# Shaping a minibinder for a Kurthia acetyltransferase domain protein

The target is an acetyltransferase domain protein from Kurthia, and the sequence shown may cover just one domain.

Target sequence: MEISKYRESDLEEIVDLFLDTVHEINRKDYSLAQLNAWAPYERRQEIIESWQKTLREHISYVARCEHKIVGFADLTLDGQINRIYVHKDYQNRGIAKKLLFELEEEAYQLGLIHLDTMASTTAVPFFQHEGYDIVSEEIAIRNQIALQNFHMRKEL

Starting minibinder, 67 residues: VLEVIEKRLSFSDDRGYGTYRSRLVAEEKDGRTVYTLTYYVEDEPEPYTIEIPEETYALLKRQAARQ

The two are predicted to dock like this:
């Protein structure tokens, strides 16, 4: 397994990984309506266009196994862990931890004193194990559908 | 009107995260319960009003109760 900086050629595979992973892994904690509001397959092209800009602007890393993208993550310059996803078929192999390590090292190099994220219910135990604490319970409203998530923070 | 809850609610939408003066309403119409969220954005003269599913209403009501 290899971790490297995001490249523009990774974009479509990353978006497909996101869509598939949300619908398969996050179904244990979210309803179908919530999954469709979060990861709408019918808006794949809109997601690609939006994510092209943010993945380019953010500090973005990709995990690979044998040329296949198995995870990705990105960090904003002000300390928000914006996205972290691991391929649905590669769960529980320490990939998220290794991606998070790269983002935390970048944050340290930037002189940031804490990191924040808006974690899904599914992701809370992972972040807690990595030293993040819940600051508040939060709600995102997408297309009339509310999804619960959690503001979590780690002091560096 | 079955229920009205007026609280400052925090959530994100297309414009990002914020805390808004909000009004949650549950009311009976034509034999079914209709749930509505109204919220006010600073510097905008008109509020946003949307019909929401019961699931969404329940989540927002739970946030309001914790205040």
């Amino acid at each position: 397994m290899e971790i490297s900086k995001y490249r523009e050629s990774d974009l479509e595979e990353i978006v497909d990984l996101f869509l598939d992973t949300v619908h398969e892994i996050n179904r244990k904690d979210y309803s179908l309506a919530q999954l469709n509001a979060w990861a709408p397959y019918e808006r794949r092209q809109e997601i690609i266009e939006s994510w092209q800009k943010t993945l380019r602007e953010h500090i973005s890393y990709v995990a690979r196994c044998e040329h296949k993208i198995v995870g990705f993550a990105d960090l904003t310059l002000d300390g928000q862990i914006n996205r972290i996803y691991v391929h649905k078929d590669y769960q529980n192999r320490g990939i998220a931890k290794k991606l998070l390590f790269e983002l935390e090292e970048e944050a340290y190099q930037l002189g940031l004193i804490h990191l924040d994220t808006m974690a899904s219910t599914t992701a809370v135990p992972f972040f807690q194990h990595e030293g993040y604490d819940i600051v508040s319970e939060e709600i995102a409203i997408r297309n009339q559908i509310a999804l619960q998530n959690f503001h979590m923070r780690k002091e560096l | 009107v079955l229920e009205v809850i007026e609280k400052r609610l925090s959530f994100s939408d297309d414009r990002g995260y914020g805390t808004y003066r909000s009004r949650l309403v549950a009311e009976e119409k034509d034999g079914r319960t209709v749930y509505t969220l109204t919220y006010y954005v600073e510097d905008e003269p008109e509020p946003y009003t949307i019909e929401i599913p019961e699931e969404t209403y329940a989540l927002l009501k739970r946030q309001a109760a914790r205040q």

The site consists mainly of two target strand segments, Glu137 to Arg142 and Ala146 to Gln148, with the loop between them and Gln34 on a nearby helix. All structures and outcomes here come from computational prediction, not from an assay. Each mutant is made from the best design so far and compared with it, and its replacements carry forward only if it ranks better.

## The binder's helix and its neighbours

Problem: Leu60, in the binder's helix, rests against target Ile139 and Ile141, while loop residue Ile52 grazes target Gln144. What do Ile52→Pro and Leu60→Ser do?

Solution: Predicted affinity falls sharply, and the mutant cannot be placed reliably on the target. A small, polar serine probably covers the isoleucines poorly, although proline may also distort the loop.

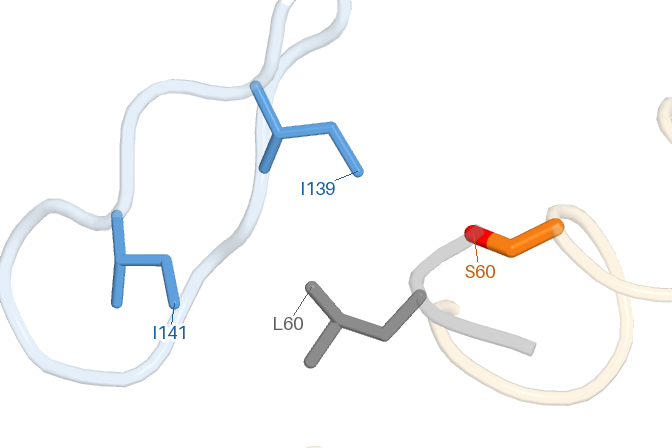
Leu60→Ser overlaid on the earlier pose, with the old side chain gray, the new one orange, and target Ile139 and Ile141 blue. Here and below, any dashes link polar atoms that lie close in one sampled model; the text goes by what most predictions agree on, which may be fewer bonds.

Problem: Binder Asp13 only brushes target Ile141, and binder Gln63 just reaches target Ile139. How does a mutant with Asp13→His and Gln63→Ile fare?

Solution: It ranks about the same, so neither replacement is kept. His13 remains marginal, Ile63 settles against target Glu137 and Ile139, and binder Leu59 picks up target Leu147 and Gln148. Added contacts need not mean a better prediction.

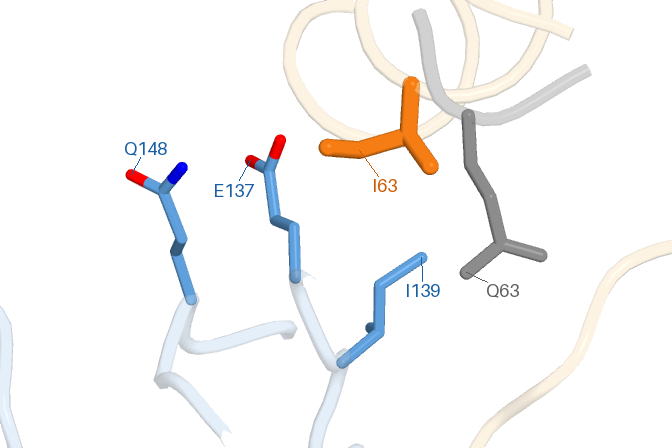
Gln63→Ile beside target Glu137, Ile139 and Gln148.

Problem: On the binder's helix, Glu55 lies against target Gln34 and hydrogen-bonds to both it and Ser31. Binder Arg62 has no lasting partner on the target. What follows from Glu55→Arg and Arg62→Tyr?

Solution: The modelled interface deteriorates severely, leaving no dependable pose. Arginine's side chain cannot accept hydrogen bonds as glutamate's does, which is a plausible cause, but the tyrosine may share the blame.

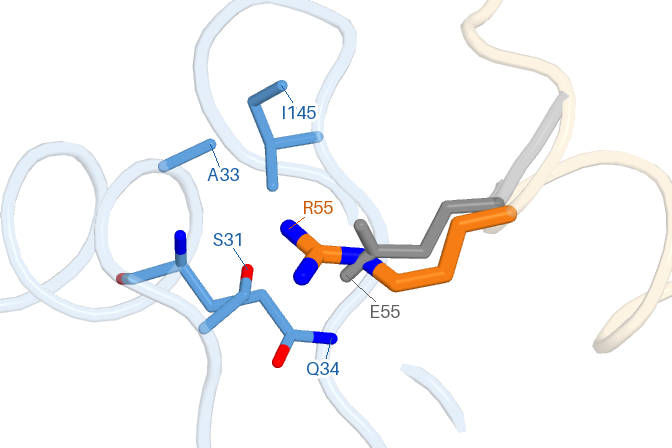
Glu55→Arg overlaid on the earlier pose, near target Ser31, Gln34 and Ile145.

Problem: Binder Thr56 hydrogen-bonds to the backbone of target Gln144 and Ala146 and sits against Ala146. Binder Leu37, on a strand, skims target Ile141. What is the effect of Leu37→Arg with Thr56→Ser?

Solution: The pair is expected to reduce affinity greatly, and no clear binding geometry emerges. Serine retains the hydroxyl but lacks threonine's methyl group, so packing may suffer. Arginine may also bring an unwelcome charge near Ile141.

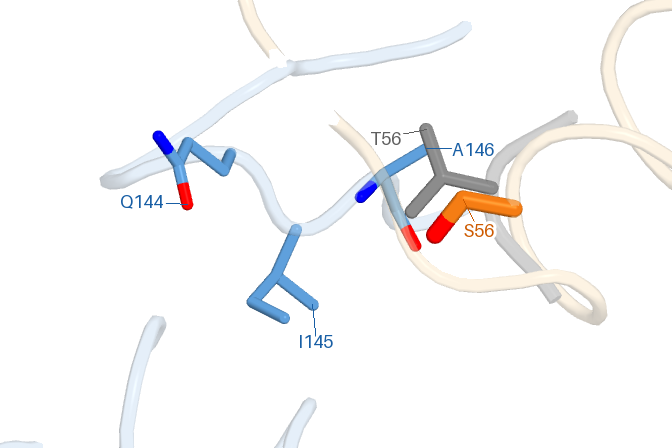
Thr56→Ser overlaid on the earlier pose, with target Gln144, Ile145 and Ala146.

## Around the target's isoleucines and loop

Problem: Phe11, on the binder's first strand, covers target Ile139 and Ile141. Glu51, on its fourth strand, lightly touches target Gln144. Where do Phe11→Met and Glu51→Pro leave the design?

Solution: This mutant ranks worse, and its placement is uncertain. Flexible methionine may cover the isoleucines less well than a flat ring, and proline, lacking a backbone NH, often disrupts strands.

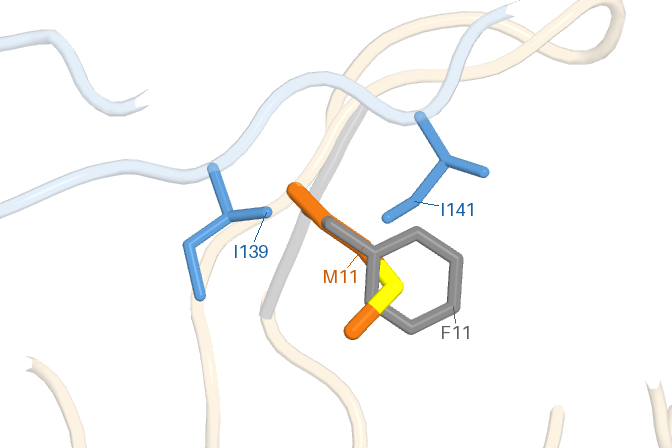
Phe11→Met with target Ile139 and Ile141.

Problem: At the target's loop, binder Ile50 leans on Gln144 and binder Pro53 on Ile145. What happens with Ile50→Val and Pro53→Ala?

Solution: Predicted affinity falls. Val50 still meets Gln144, but Ala53 loses Ile145 and the binder shifts. Its Leu59 trades target Ala146 for Gln148, its Tyr17 loses a hydrogen bond to target Glu138, and its Arg66 loses a salt bridge to target Glu137. The original pair may help position distant parts of the interface.

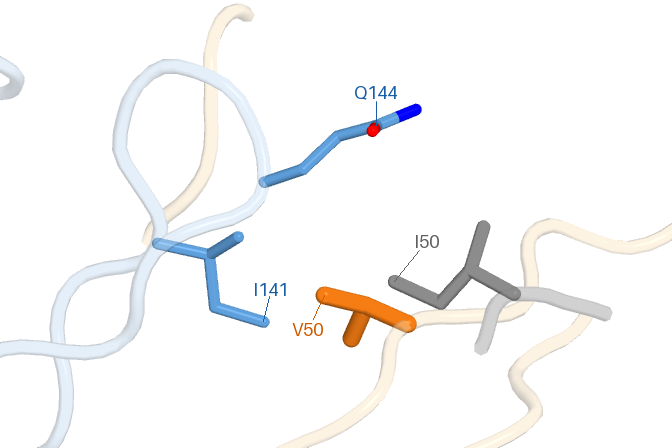
Ile50→Val next to target Ile141 and Gln144.

Problem: Binder Asp13 sits at the fringe of target Ile141, and binder Leu59 presses on target Ala146. How do Asp13→Ile and Leu59→Val compare?

Solution: The modelled interface improves, and both replacements carry forward. In a shifted pose, binder Ile13, Tyr39 and Ile50 gather around target Ile141, Val59 meets target Glu137 and Ile139, and binder Ser12 hydrogen-bonds to target Arg142. Binder Thr56 leaves target Ala146 for Ile139, and Tyr17 gives up its bond to target Glu138. Better burial of the isoleucines probably outweighs the losses, though neither replacement can be credited alone.

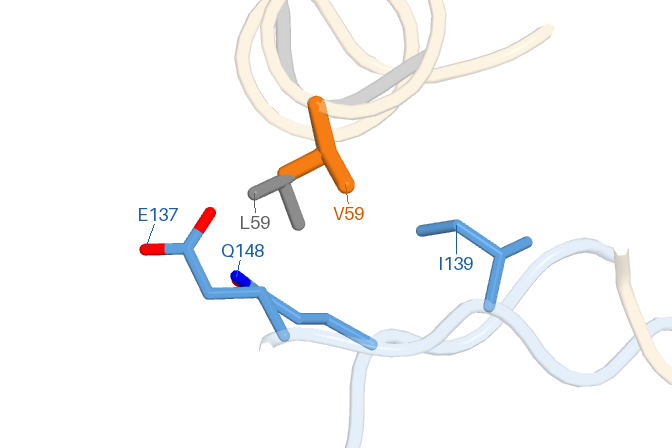
Leu59→Val near target Glu137, Ile139 and Gln148, with the old binder overlaid on the new pose.

Problem: Binder Ile13 now rests on target Ile141, while Glu6, on the same binder strand, makes no persistent target contact. What comes of Glu6→Leu and Ile13→Asn?

Solution: Together they are predicted to diminish binding. The binder adopts a different pose, in which neither new residue engages the target steadily. This suggests that a nonpolar side chain at position 13 helps hold Ile141, which aspartate and histidine only brush.

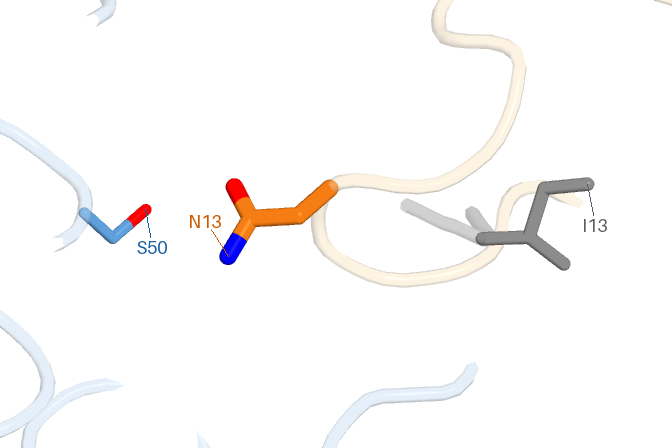
Ile13→Asn and target Ser50, with the old binder overlaid on the new pose.

## The paired strands and the flanking helix

Problem: Binder Ser12 pairs backbone to backbone with target Ile139 and Ile141 and hydrogen-bonds to Arg142. Binder Thr56 lies against target Ile139. What do Ser12→Glu and Thr56→Val bring?

Solution: Predicted affinity rises substantially, making this the best design so far. Glu12 preserves the strand pairing, rests on target Ala140 and forms a salt bridge with Arg142. Val56 touches target Ile139 and Ala146, and binder Val59 gains target Gln148. Valine has threonine's shape with a methyl in place of the hydroxyl, which likely suits these nonpolar neighbours. Either replacement, or both, could supply the gain.

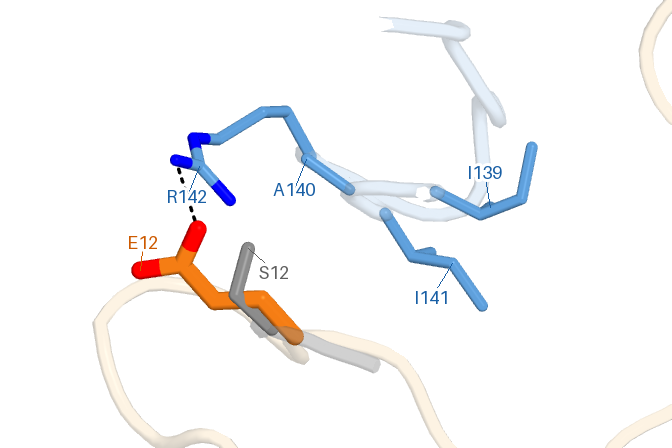
Ser12→Glu alongside target Ile139, Ala140, Ile141 and Arg142.

Problem: Arg15, in a binder loop, hydrogen-bonds to target Ser50, and binder Glu55 now only grazes target Gln34 and Gln148. How does the design respond to Arg15→His and Glu55→Gln?

Solution: Predicted affinity is essentially unchanged, and the mutant is set aside. His15 just reaches target Arg142, while Gln55 finds no regular partner. The bond to Ser50 and the negative charge at position 55 both seem dispensable in this pose.

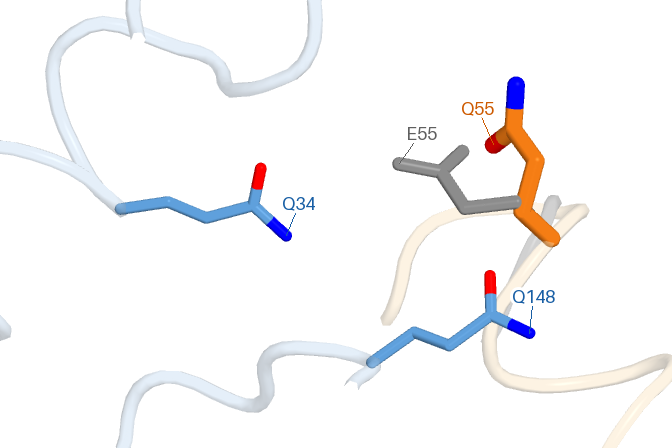
Glu55→Gln near target Gln34 and Gln148.

Problem: Binder Glu12 pairs with the target strand and engages its Ala140 and Arg142, whereas binder Tyr17 hardly meets target Glu138. What results from Glu12→Trp and Tyr17→Arg?

Solution: The mutant ranks far worse and yields no trustworthy pose. Bulky tryptophan might crowd the paired strands, or losing the tyrosine might unsettle the binder's sheet. There are no contacts to decide between these ideas.

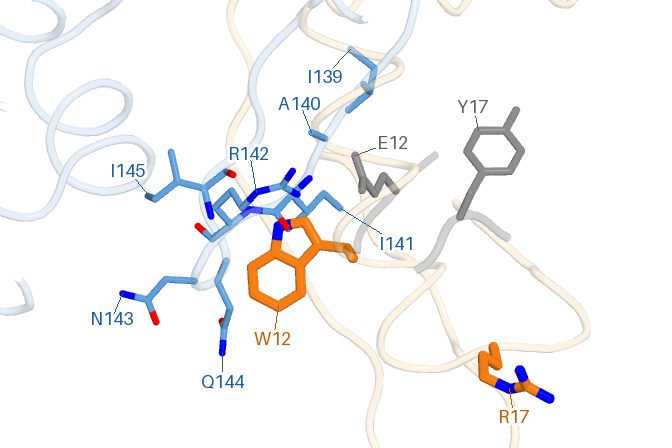
Glu12→Trp and Tyr17→Arg overlaid on the earlier pose, along target Ile139 to Ile145.

Problem: Binder Phe11 still spans target Ile139 and Ile141, and binder Glu55 remains at the margin of target Gln34 and Gln148. What about Phe11→Val with Glu55→Lys?

Solution: Here the modelled interface deteriorates. Val11 reaches both isoleucines, and Lys55 has no stable target contact. The smaller valine probably buries less surface than phenylalanine, although the charge reversal at position 55 may contribute.

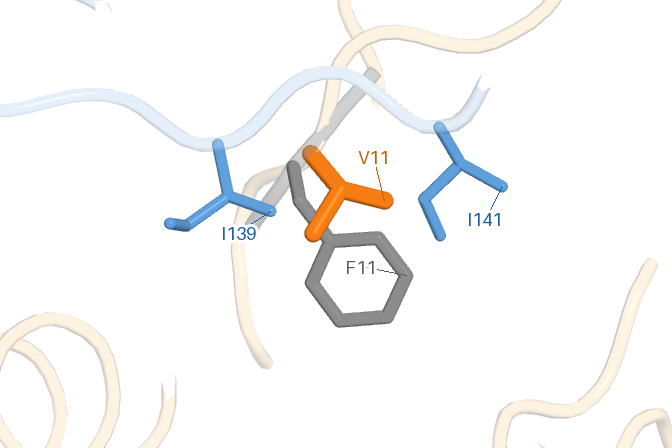
Phe11→Val against target Ile139 and Ile141.

Problem: Binder Val59 nestles among target Glu137, Ile139 and Gln148, while Glu12 holds the strand pairing and the salt bridge to target Arg142. How do Glu12→Phe and Val59→Ala rank?

Solution: They rank much worse, with the binder's position unresolved. Alanine may be too short to fill valine's place, and an aromatic ring at position 12 is again suspect, though again it is not tested alone.

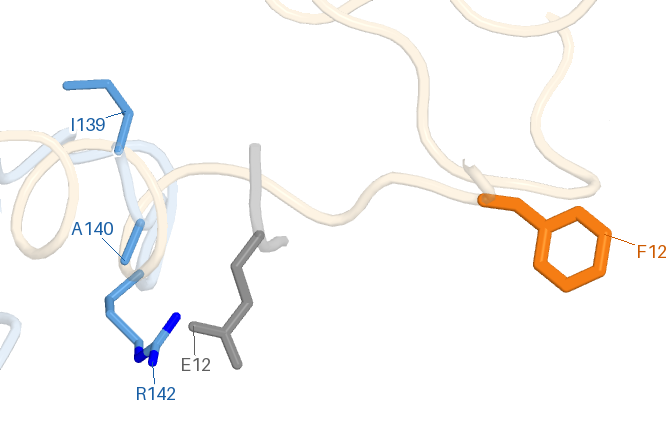
Glu12→Phe overlaid on the earlier pose, by target Ile139, Ala140 and Arg142.

Problem: Binder Glu12 lies over target Ala140 and pairs its charge with Arg142, while binder Glu55 makes only glancing contact with target Gln34 and Gln148. What do Glu12→Lys and Glu55→Asn change?

Solution: They are expected to enhance affinity, and both are kept. Lys12 loses the salt bridge but retains the backbone bonds and the Ala140 contact, and Asn55 hydrogen-bonds to target Gln148. The salt bridge is evidently optional. Lysine's unbranched stem may pack much as glutamate's does, while the new hydrogen bond may account for the gain.

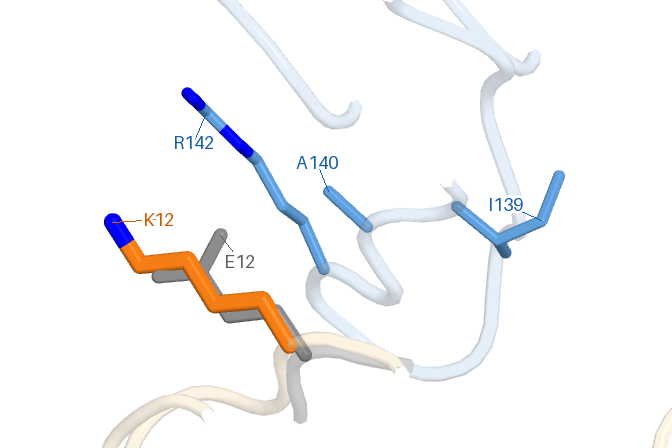
Glu12→Lys with target Ile139, Ala140 and Arg142.

Problem: Binder Lys12 pairs with the target strand and covers its Ala140, and binder Tyr39 flanks target Ile141. What is the outcome of Lys12→Ile and Tyr39→Val?

Solution: Predicted affinity falls steeply. Ile12 maintains the pairing and touches target Met118 as well as Ala140, but Val39 scarcely reaches Ile141, and binder Asn55 loses its bond to target Gln148. Uncovering Ile141 is a likely cost, though branching at position 12 cannot be ruled out.

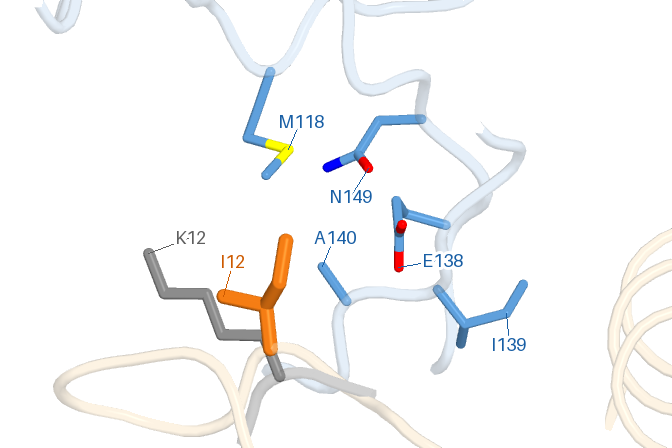
Lys12→Ile near target Met118, Ile139 and Ala140.

Problem: Binder Phe11 contacts target Ile139 and Ile141, and binder Val56 contacts target Ile139 and Ala146. How does a mutant with Phe11→Trp and Val56→Lys do?

Solution: These replacements are predicted to diminish binding greatly, and no convincing arrangement of the complex appears. Lysine would put a charge among nonpolar residues, and tryptophan may be too large for phenylalanine's space.

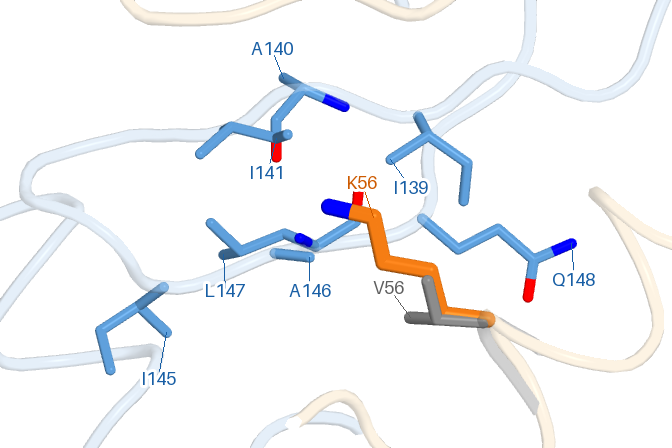
Val56→Lys overlaid on the earlier pose, among target Ile139, Ile141, Ala146 and Gln148.

## The interface as a whole

The best design overall carries Ser12→Lys, Asp13→Ile, Glu55→Asn, Thr56→Val and Leu59→Val. It ranks far better than the start, and its interface is predicted with confidence.

Final sequence: VLEVIEKRLSFKIDRGYGTYRSRLVAEEKDGRTVYTLTYYVEDEPEPYTIEIPENVYAVLKRQAARQ

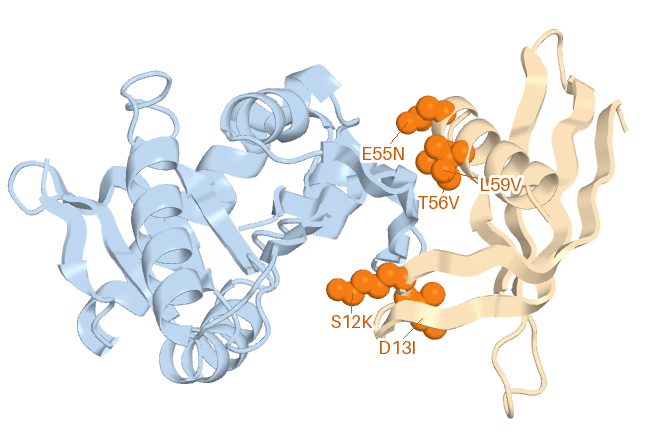
The final complex, with the target pale blue, the binder pale orange, and side chains that differ from the start as orange spheres.

The predictions favor a binder that pairs a strand with target Ile139 and Ile141 and surrounds their side chains with nonpolar surface. Binder Phe11 spans both, while Ile13, Tyr39 and Ile50 enclose Ile141, and Val56, Val59 and Leu60 cover Ile139 from the helix.

Binder position 12 supplies the backbone hydrogen bonds and does well with a long, flexible side chain of either charge over target Ala140. At the rim, binder Asn55 hydrogen-bonds to target Gln148, and binder Arg62 forms a salt bridge with target Glu137.

Because the replacements come in pairs, single-position lessons remain inferences. With that caution, the predictions favor keeping phenylalanine at binder position 11 and avoiding aromatic rings at 12, polar side chains at 13, 56 and 60, positive charge at 55, new prolines at 51 and 52, and smaller substitutes for Tyr39 or Val59.